Minibinder variants against a glycosyltransferase 2-like domain-containing protein

The site poses a problem of mixed chemistry: exposed aromatic and aliphatic side chains lie among lysines and arginines, so a binder meets oily surface and positive charge side by side. This largely helical patch belongs to a glycosyltransferase 2-like domain-containing protein from Gammaproteobacteria. The starting design is a 65-residue minibinder whose first helix lies along the site.

Target sequence: MAVNDLVSIIMPSYNSEFTIPESIDSVIYQKYSDWELIIVDDRSTDNTWQVIQKYADKYENIHAYQNKKNLGAGASRNFAIEKARGRFIAFLDSDDLWTEDKLAEQIPFMLENNYSLTYTHYSRFNSEEELSVVTAPEYTTYKKLMYSNVIGCLTAVYDTQALGKRYMPLIRKRQDMGLWLDILKDTPKAYCLPKPLAKYRMDSGMTANKFSVLSYQWKFYRDVVGLSLPRSLFTFSVYAVKGTMKHRTKRKS

Starting binder sequence: MSEEERFARIERELERLIDAFEAYLDEYERIRRTGDNSPAARARLRELRRAALRAMRRLLAALFQ

This is the structural model for those sequences.
Amino acid sequence: MAVNDLVSIIMPSYNSEFTIPESIDSVIYQKYSDWELIIVDDRSTDNTWQVIQKYADKYENIHAYQNKKNLGAGASRNFAIEKARGRFIAFLDSDDLWTEDKLAEQIPFMLENNYSLTYTHYSRFNSEEELSVVTAPEYTTYKKLMYSNVIGCLTAVYDTQALGKRYMPLIRKRQDMGLWLDILKDTPKAYCLPKPLAKYRMDSGMTANKFSVLSYQWKFYRDVVGLSLPRSLFTFSVYAVKGTMKHRTKRKS
Amino acid sequence: MSEEERFARIERELERLIDAFEAYLDEYERIRRTGDNSPAARARLRELRRAALRAMRRLLAALFQ
């Protein structure tokens, strides 16, 4: 029997020596104490692995692993999910942060409402300041998510007691969207806790250019979801329109 | 109409378009998968296409006035 409310936190890492200490610290400072942190280093070429090992040596509930070669974030996350012992699976990249209250608010939200997959709002930040809050709708479904990925990976938690362990598709981009869509086949809704409980780093340098983002989204519909060509064309068109509409809101700080 | 009311209208019309066009695509794909060439299937496909076109016109109207 798994520990009833243990949260397994999934942290893939690659070349994050300067950001990962802050990210790990945001987990250590969580007010919710029943967690384990599983860090998978994807064969970093900088000092990231050494930093990870120091934390794992110091904290019994931080577990460190290193891939034999660079396998990508999806494979690293799936390895960490396989090692997870907790009821809840949560995700935090090695360059993002959580607020101290994240788990203490989100886990009771799931338990009290019997929600199987939840997400939150998040803020953006850079080296100088915290920026605008990214909001999300109260809930989403398989259909709604197909047209707009409103679930920020750094905010998501799912309940393995309800869903069993679920894994990301092994693709370059949209691994998280694939996981959410898989879960939403078996539960009708994912729900938002409307508080900015996570912080997304804007200056980490992992931004794909516009054309690569479009090609990954198209490949996702065609190859991962397996939509027909007419449905892929329609879905892609709506996704682009909704993306344009989102940036027109004036909810930047 | 306020800017907020206009965006809400556009969002509602987009959701209606999505619903109508998905219904059309569901029947289109069912027909291709099953080989159903019945007059009833063709009539249903025409009706669904007409509904999707109406939804498209409503969305376009919301976007431009």

All structures and binding outcomes here are computational estimates, and none has been measured. Each variant is made from the running best and compared with it, and mutations always refer to the binder.

(1) Y28R replaces a first-helix tyrosine that only grazes target P230. The predicted binding of this variant is weaker than that of the starting design, which remains the running best. The arginine grazes the same proline, so the contacts do not explain the loss. One possibility is that added positive charge is unfavorable near target R231.

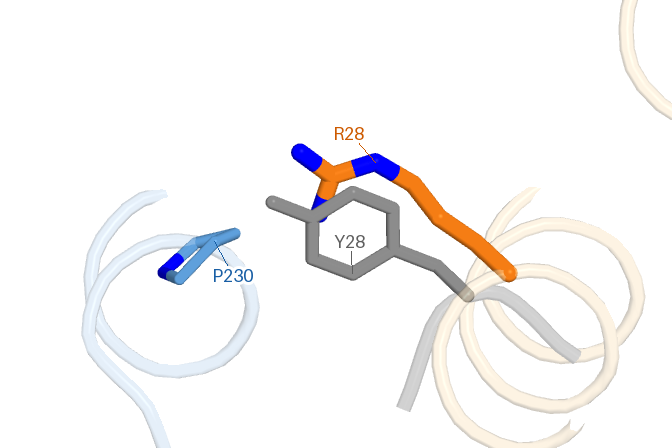
Y28R beside target P230, with the old side chain in gray, the new one in orange and the target in blue. Throughout, dashed lines are the polar contacts of just the one model drawn; some don't hold up in repeat predictions, and the text doesn't count them.

(2) L63F alters a second-helix leucine that has no lasting contact with the target. With this mutation, predicted binding goes up, and the variant becomes the running best. The phenylalanine just reaches target V241, and binder E11 now rests against target M245. The larger side chain may help cover this nonpolar part of the site, although its own contact is marginal.

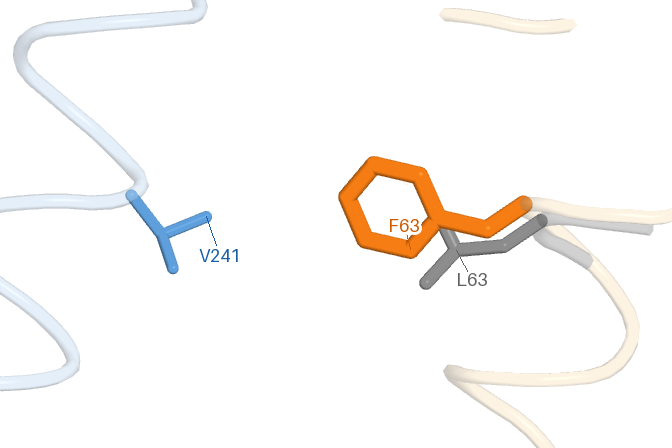
L63F with target V241.

(3) L59F makes the same substitution a turn earlier, at another leucine that does not engage the target. In this model, the mutation appears to leave the binder better at binding, and it is carried forward alongside L63F. The new ring lies against target V241, while the salt bridge between binder E15 and target K242 is lost. Hydrophobic contact from the second helix plausibly outweighs the lost charge pair.

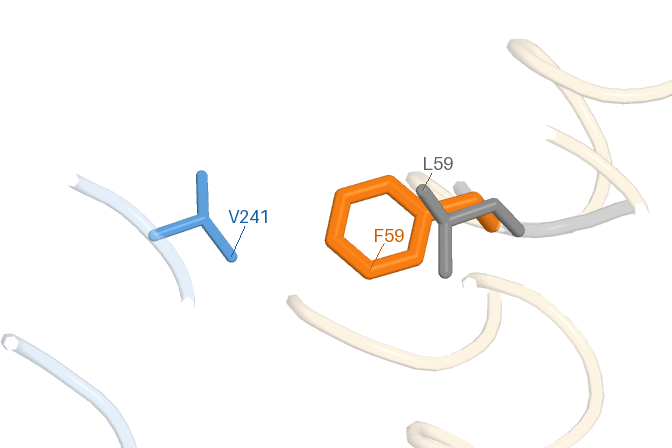
L59F with target V241.

(4) A23P, L53M and F63L are made together. Binder A23 and L53 have no persistent target contacts, while F63 lightly brushes target V241, M245 and R248. The combination is predicted to make the binder bind better, and all three mutations enter the running best. None of the new side chains holds a contact with the target. Elsewhere, salt bridges form from binder E15 to target K242 and from binder E22 to target R231, and binder R6 no longer sits near the like charge of target R248. Binder D19 loses its bridge to target K143. Better overall charge pairing may account for the gain, but this variant cannot assign it to any one mutation.

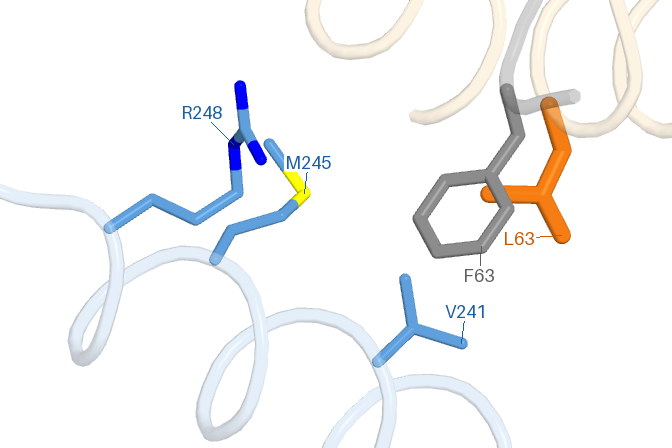
F63L with target V241, M245 and R248.

(5) L63F is made again in the new background, where the leucine has no regular partner on the target. Introducing it keeps the predicted affinity about the same, so the running best retains L63. The ring skims target V241, and binder R6 is again close to target R248. The phenylalanine that helped earlier may be redundant now that binder F59 covers the same valine. The result also suggests that the preceding gain owes more to A23P, L53M or both than to F63L.

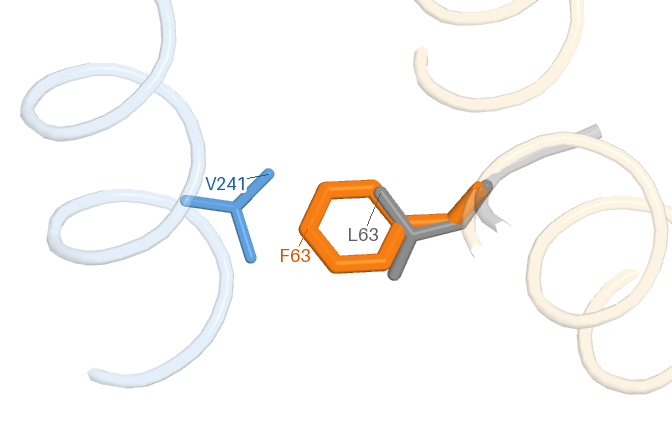
L63F in the later background, with target V241.

(6) R16A removes a charged first-helix side chain that forms no stable contact with the target. Computed binding for this variant is on par with that of the running best, and the mutation is not kept. The alanine also stays out of the interface, suggesting that neither length nor charge matters much here.

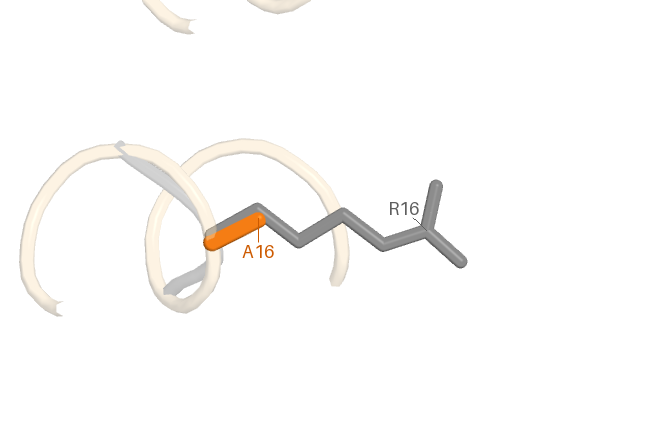
R16A, with no target residue near enough to be drawn.

(7) E11R, I18L and D19Y change the first helix together. Binder E11 rests on target M245, I18 nestles among target Y147, F234 and V238, and D19 has no consistent partner. When these mutations are made, predicted binding goes down sharply, and the running best stands. The arginine keeps only a glancing contact with target M245, the leucine retains the partners of the isoleucine, and the tyrosine finds none. Binder E15 also loses its salt bridge to target K242. Reversing a charge beside a basic surface is a plausible cause, although the effects of the other two mutations cannot be separated from it.

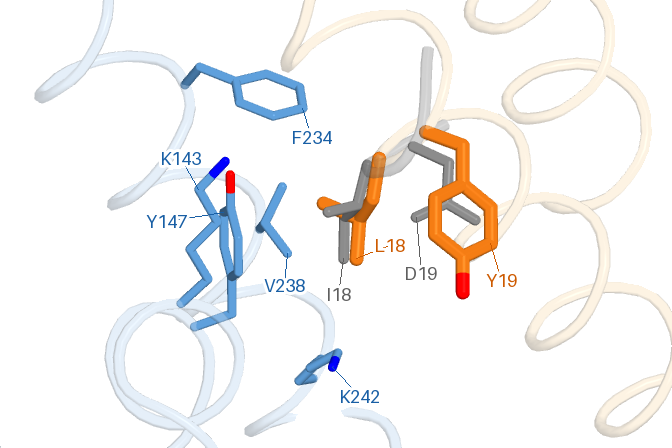
I18L and D19Y with target K143, Y147, F234, V238 and K242.

(8) E3W, I10F and D26Q are combined. Binder E3 and D26 form salt bridges with target R248 and R231, respectively, and I10 leans on target M245. In the model, this set appears to leave the binder far worse at binding, and it is discarded. Both bridges disappear, as the tryptophan does not engage the target and the glutamine only brushes R231. The phenylalanine meets target V241 and M245, but binder F7, E11 and E15 lose their respective contacts with target R248, M245 and K242. Lost charge pairing and displacement of the helix by a bulkier ring may both contribute.

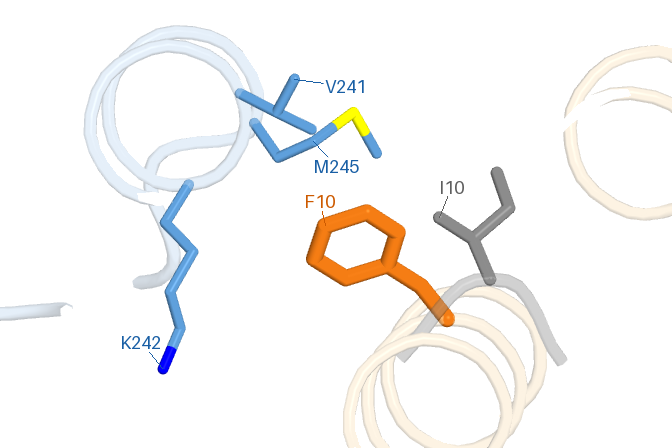
I10F with target V241, K242 and M245.

(9) L25V shortens a leucine that fits against target P230, R231 and F234. This mutation alone is predicted to make the binder bind far worse, and the leucine stays. The valine reaches only target R231, and binder F59 loses contact with target V241. Valine is also hydrophobic, but it branches nearer the backbone and is less favorable in a helix. The site therefore seems to need the reach and shape of leucine as well as its nonpolar character.

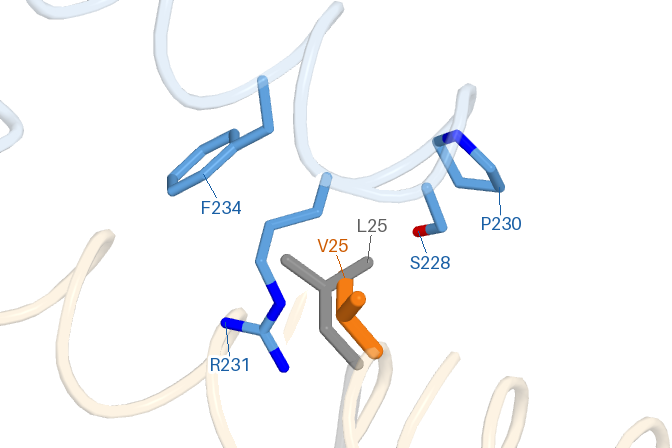
L25V with target S228, P230, R231 and F234.

(10) F7K puts a positive charge in place of a ring that lies against target R248. Introducing it leaves the expected affinity essentially unchanged, and the running best keeps F7. The lysine makes faint contact with target M245 and T249, and binder R6 comes close to target R248. The ring appears dispensable, perhaps because a flexible side chain near the end of the interface can turn its charge toward solvent.

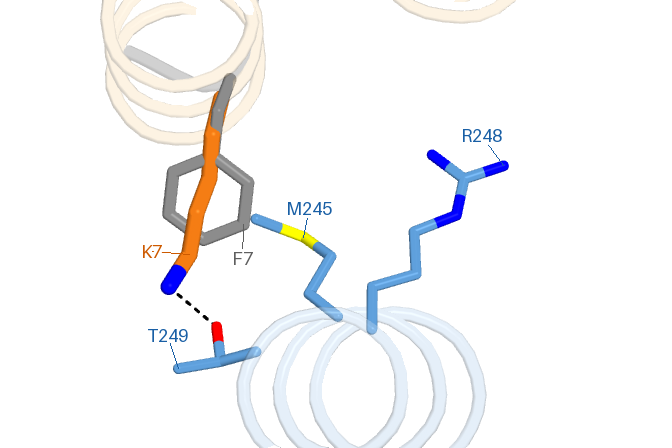
F7K with target M245, R248 and T249.

(11) F21I, L25E and Y28N alter successive turns of the first helix. Binder F21 sits against target F234, L25 against target P230, R231 and F234, and Y28 now against target P230. The modelled binding of this variant is far weaker than that of the running best, and it is dropped. The binder cannot be placed reliably on the target, so its new contacts are unknown. Removing two rings and putting a carboxylate into a largely nonpolar contact probably disrupts the packing, but the share of each mutation is unresolved.

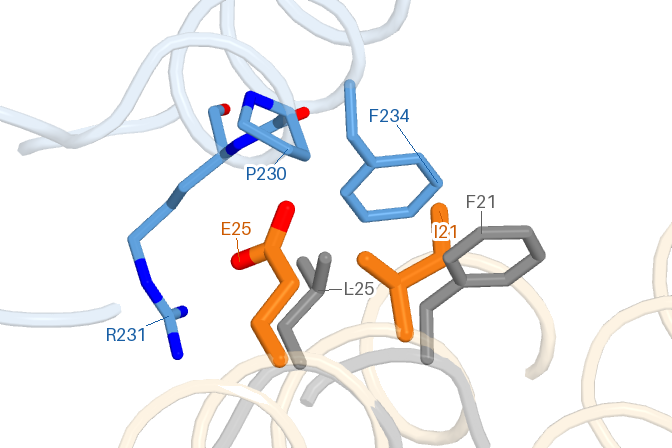
L25E and F21I with target P230, R231 and F234, the variant superimposed on the earlier design's pose.

(12) E22Y replaces a glutamate that lies against target K143 and Y147, hydrogen bonds to that tyrosine and forms a salt bridge with target R231. With this change, computed binding goes down, and E22 is retained. The new tyrosine contacts target Y147, R231 and F234 and hydrogen bonds to target T235, while binder I18 loses contact with target F234. The new interactions apparently fail to repay the lost salt bridge and original hydrogen bond, and the ring may compete with binder I18 for the same surface.

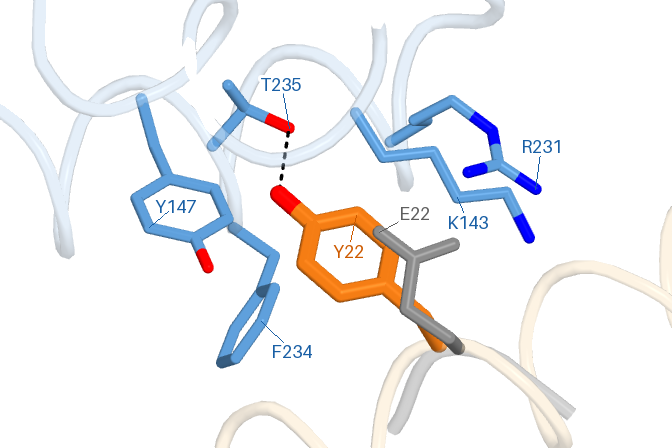
E22Y with target K143, Y147, R231, F234 and T235.

(13) F7L, R50E and A61P are applied together. Binder F7 rests on target R248, whereas R50 and A61, on the second helix, have no sustained target contacts. The model leaves the binder no better or worse at binding, and the set is not adopted. The leucine settles against target T249, the other two positions remain outside the interface, and binder E22 loses its close packing with target Y147. This fits a tolerant position 7, although offsetting effects cannot be excluded.

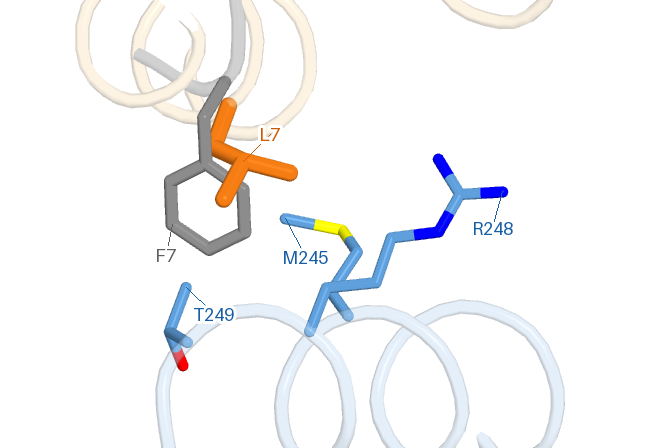
F7L with target M245, R248 and T249.

(14) I18L, F21H and D26P change the central part of the interface. Binder I18 contacts target Y147, F234 and V238, F21 adjoins target F234, and D26 pairs with target R231. Together the mutations are predicted to make the binder bind much worse, and none is kept. No dependable arrangement of the complex emerges from which to read contacts. Histidine is more polar than phenylalanine, and proline removes a charge and can distort a helix, so either could be responsible. I18L is never tested alone, and its effect remains unknown.

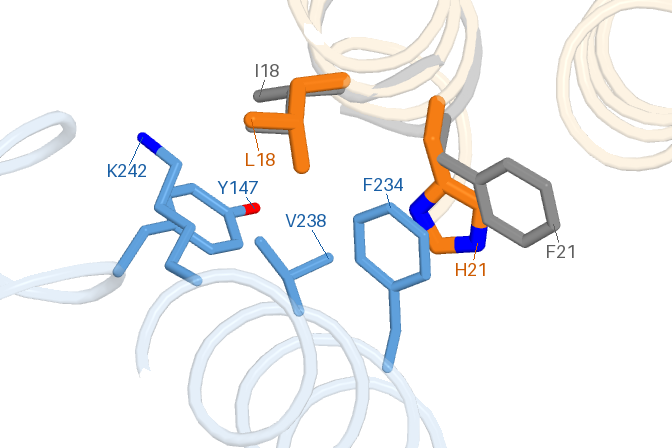
I18L and F21H with target Y147, F234, V238 and K242, the variant overlaid on the earlier design's pose.

(15) F7Y adds a hydroxyl to the ring that lies against target R248. Introducing it holds the predicted affinity at about the same level, and the running best is unchanged. The tyrosine preserves that contact and adds a hydrogen bond to the arginine, while binder F59 comes away from target V241. The hydrogen bond may be worth little in competition with water, or the lost packing may cancel it.

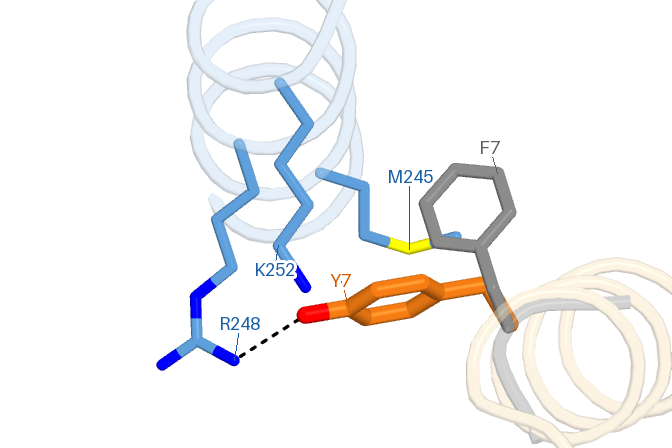
F7Y with target M245, R248 and K252.

The best design overall is variant 4, whose predicted binding is far stronger than that of the starting design and whose interface is modelled with confidence. It carries A23P, L53M and L59F, with position 63 back to leucine.

Final binder sequence: MSEEERFARIERELERLIDAFEPYLDEYERIRRTGDNSPAARARLRELRRAAMRAMRRFLAALFQ

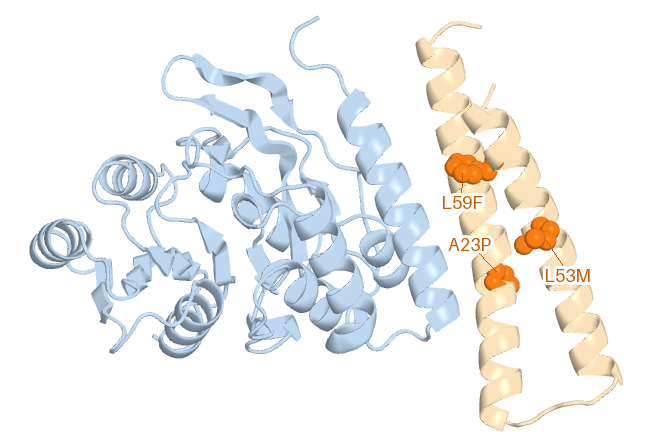
The final complex, with the target in pale blue, the binder in pale orange and the side chains that differ from the start as orange spheres.

For this target, the predictions favor a helix with a hydrophobic stripe bordered by acidic residues. Binder I10, L14, L17, I18, F21 and L25 form the stripe, covering target M245, V238, Y147, F234 and P230. The clearest preference is for leucine at position 25, where even valine is very costly. Tyrosine is preferred to arginine at binder position 28. On the second helix, phenylalanine at position 59 extends the interface to target V241, and another at position 63 adds nothing evident in the final background. Binder position 7 accepts varied side chains.

Around the stripe, the favored design pairs binder E3 with target R248, E15 with target K242, and E22, D26 and E29 with target R231. Of these, only E22 is tested alone, and it outperforms tyrosine. The predictions argue against shortening the leucine at position 25, against combinations that make the stripe smaller and more polar, and against combinations that trade interface acids for neutral or positive side chains.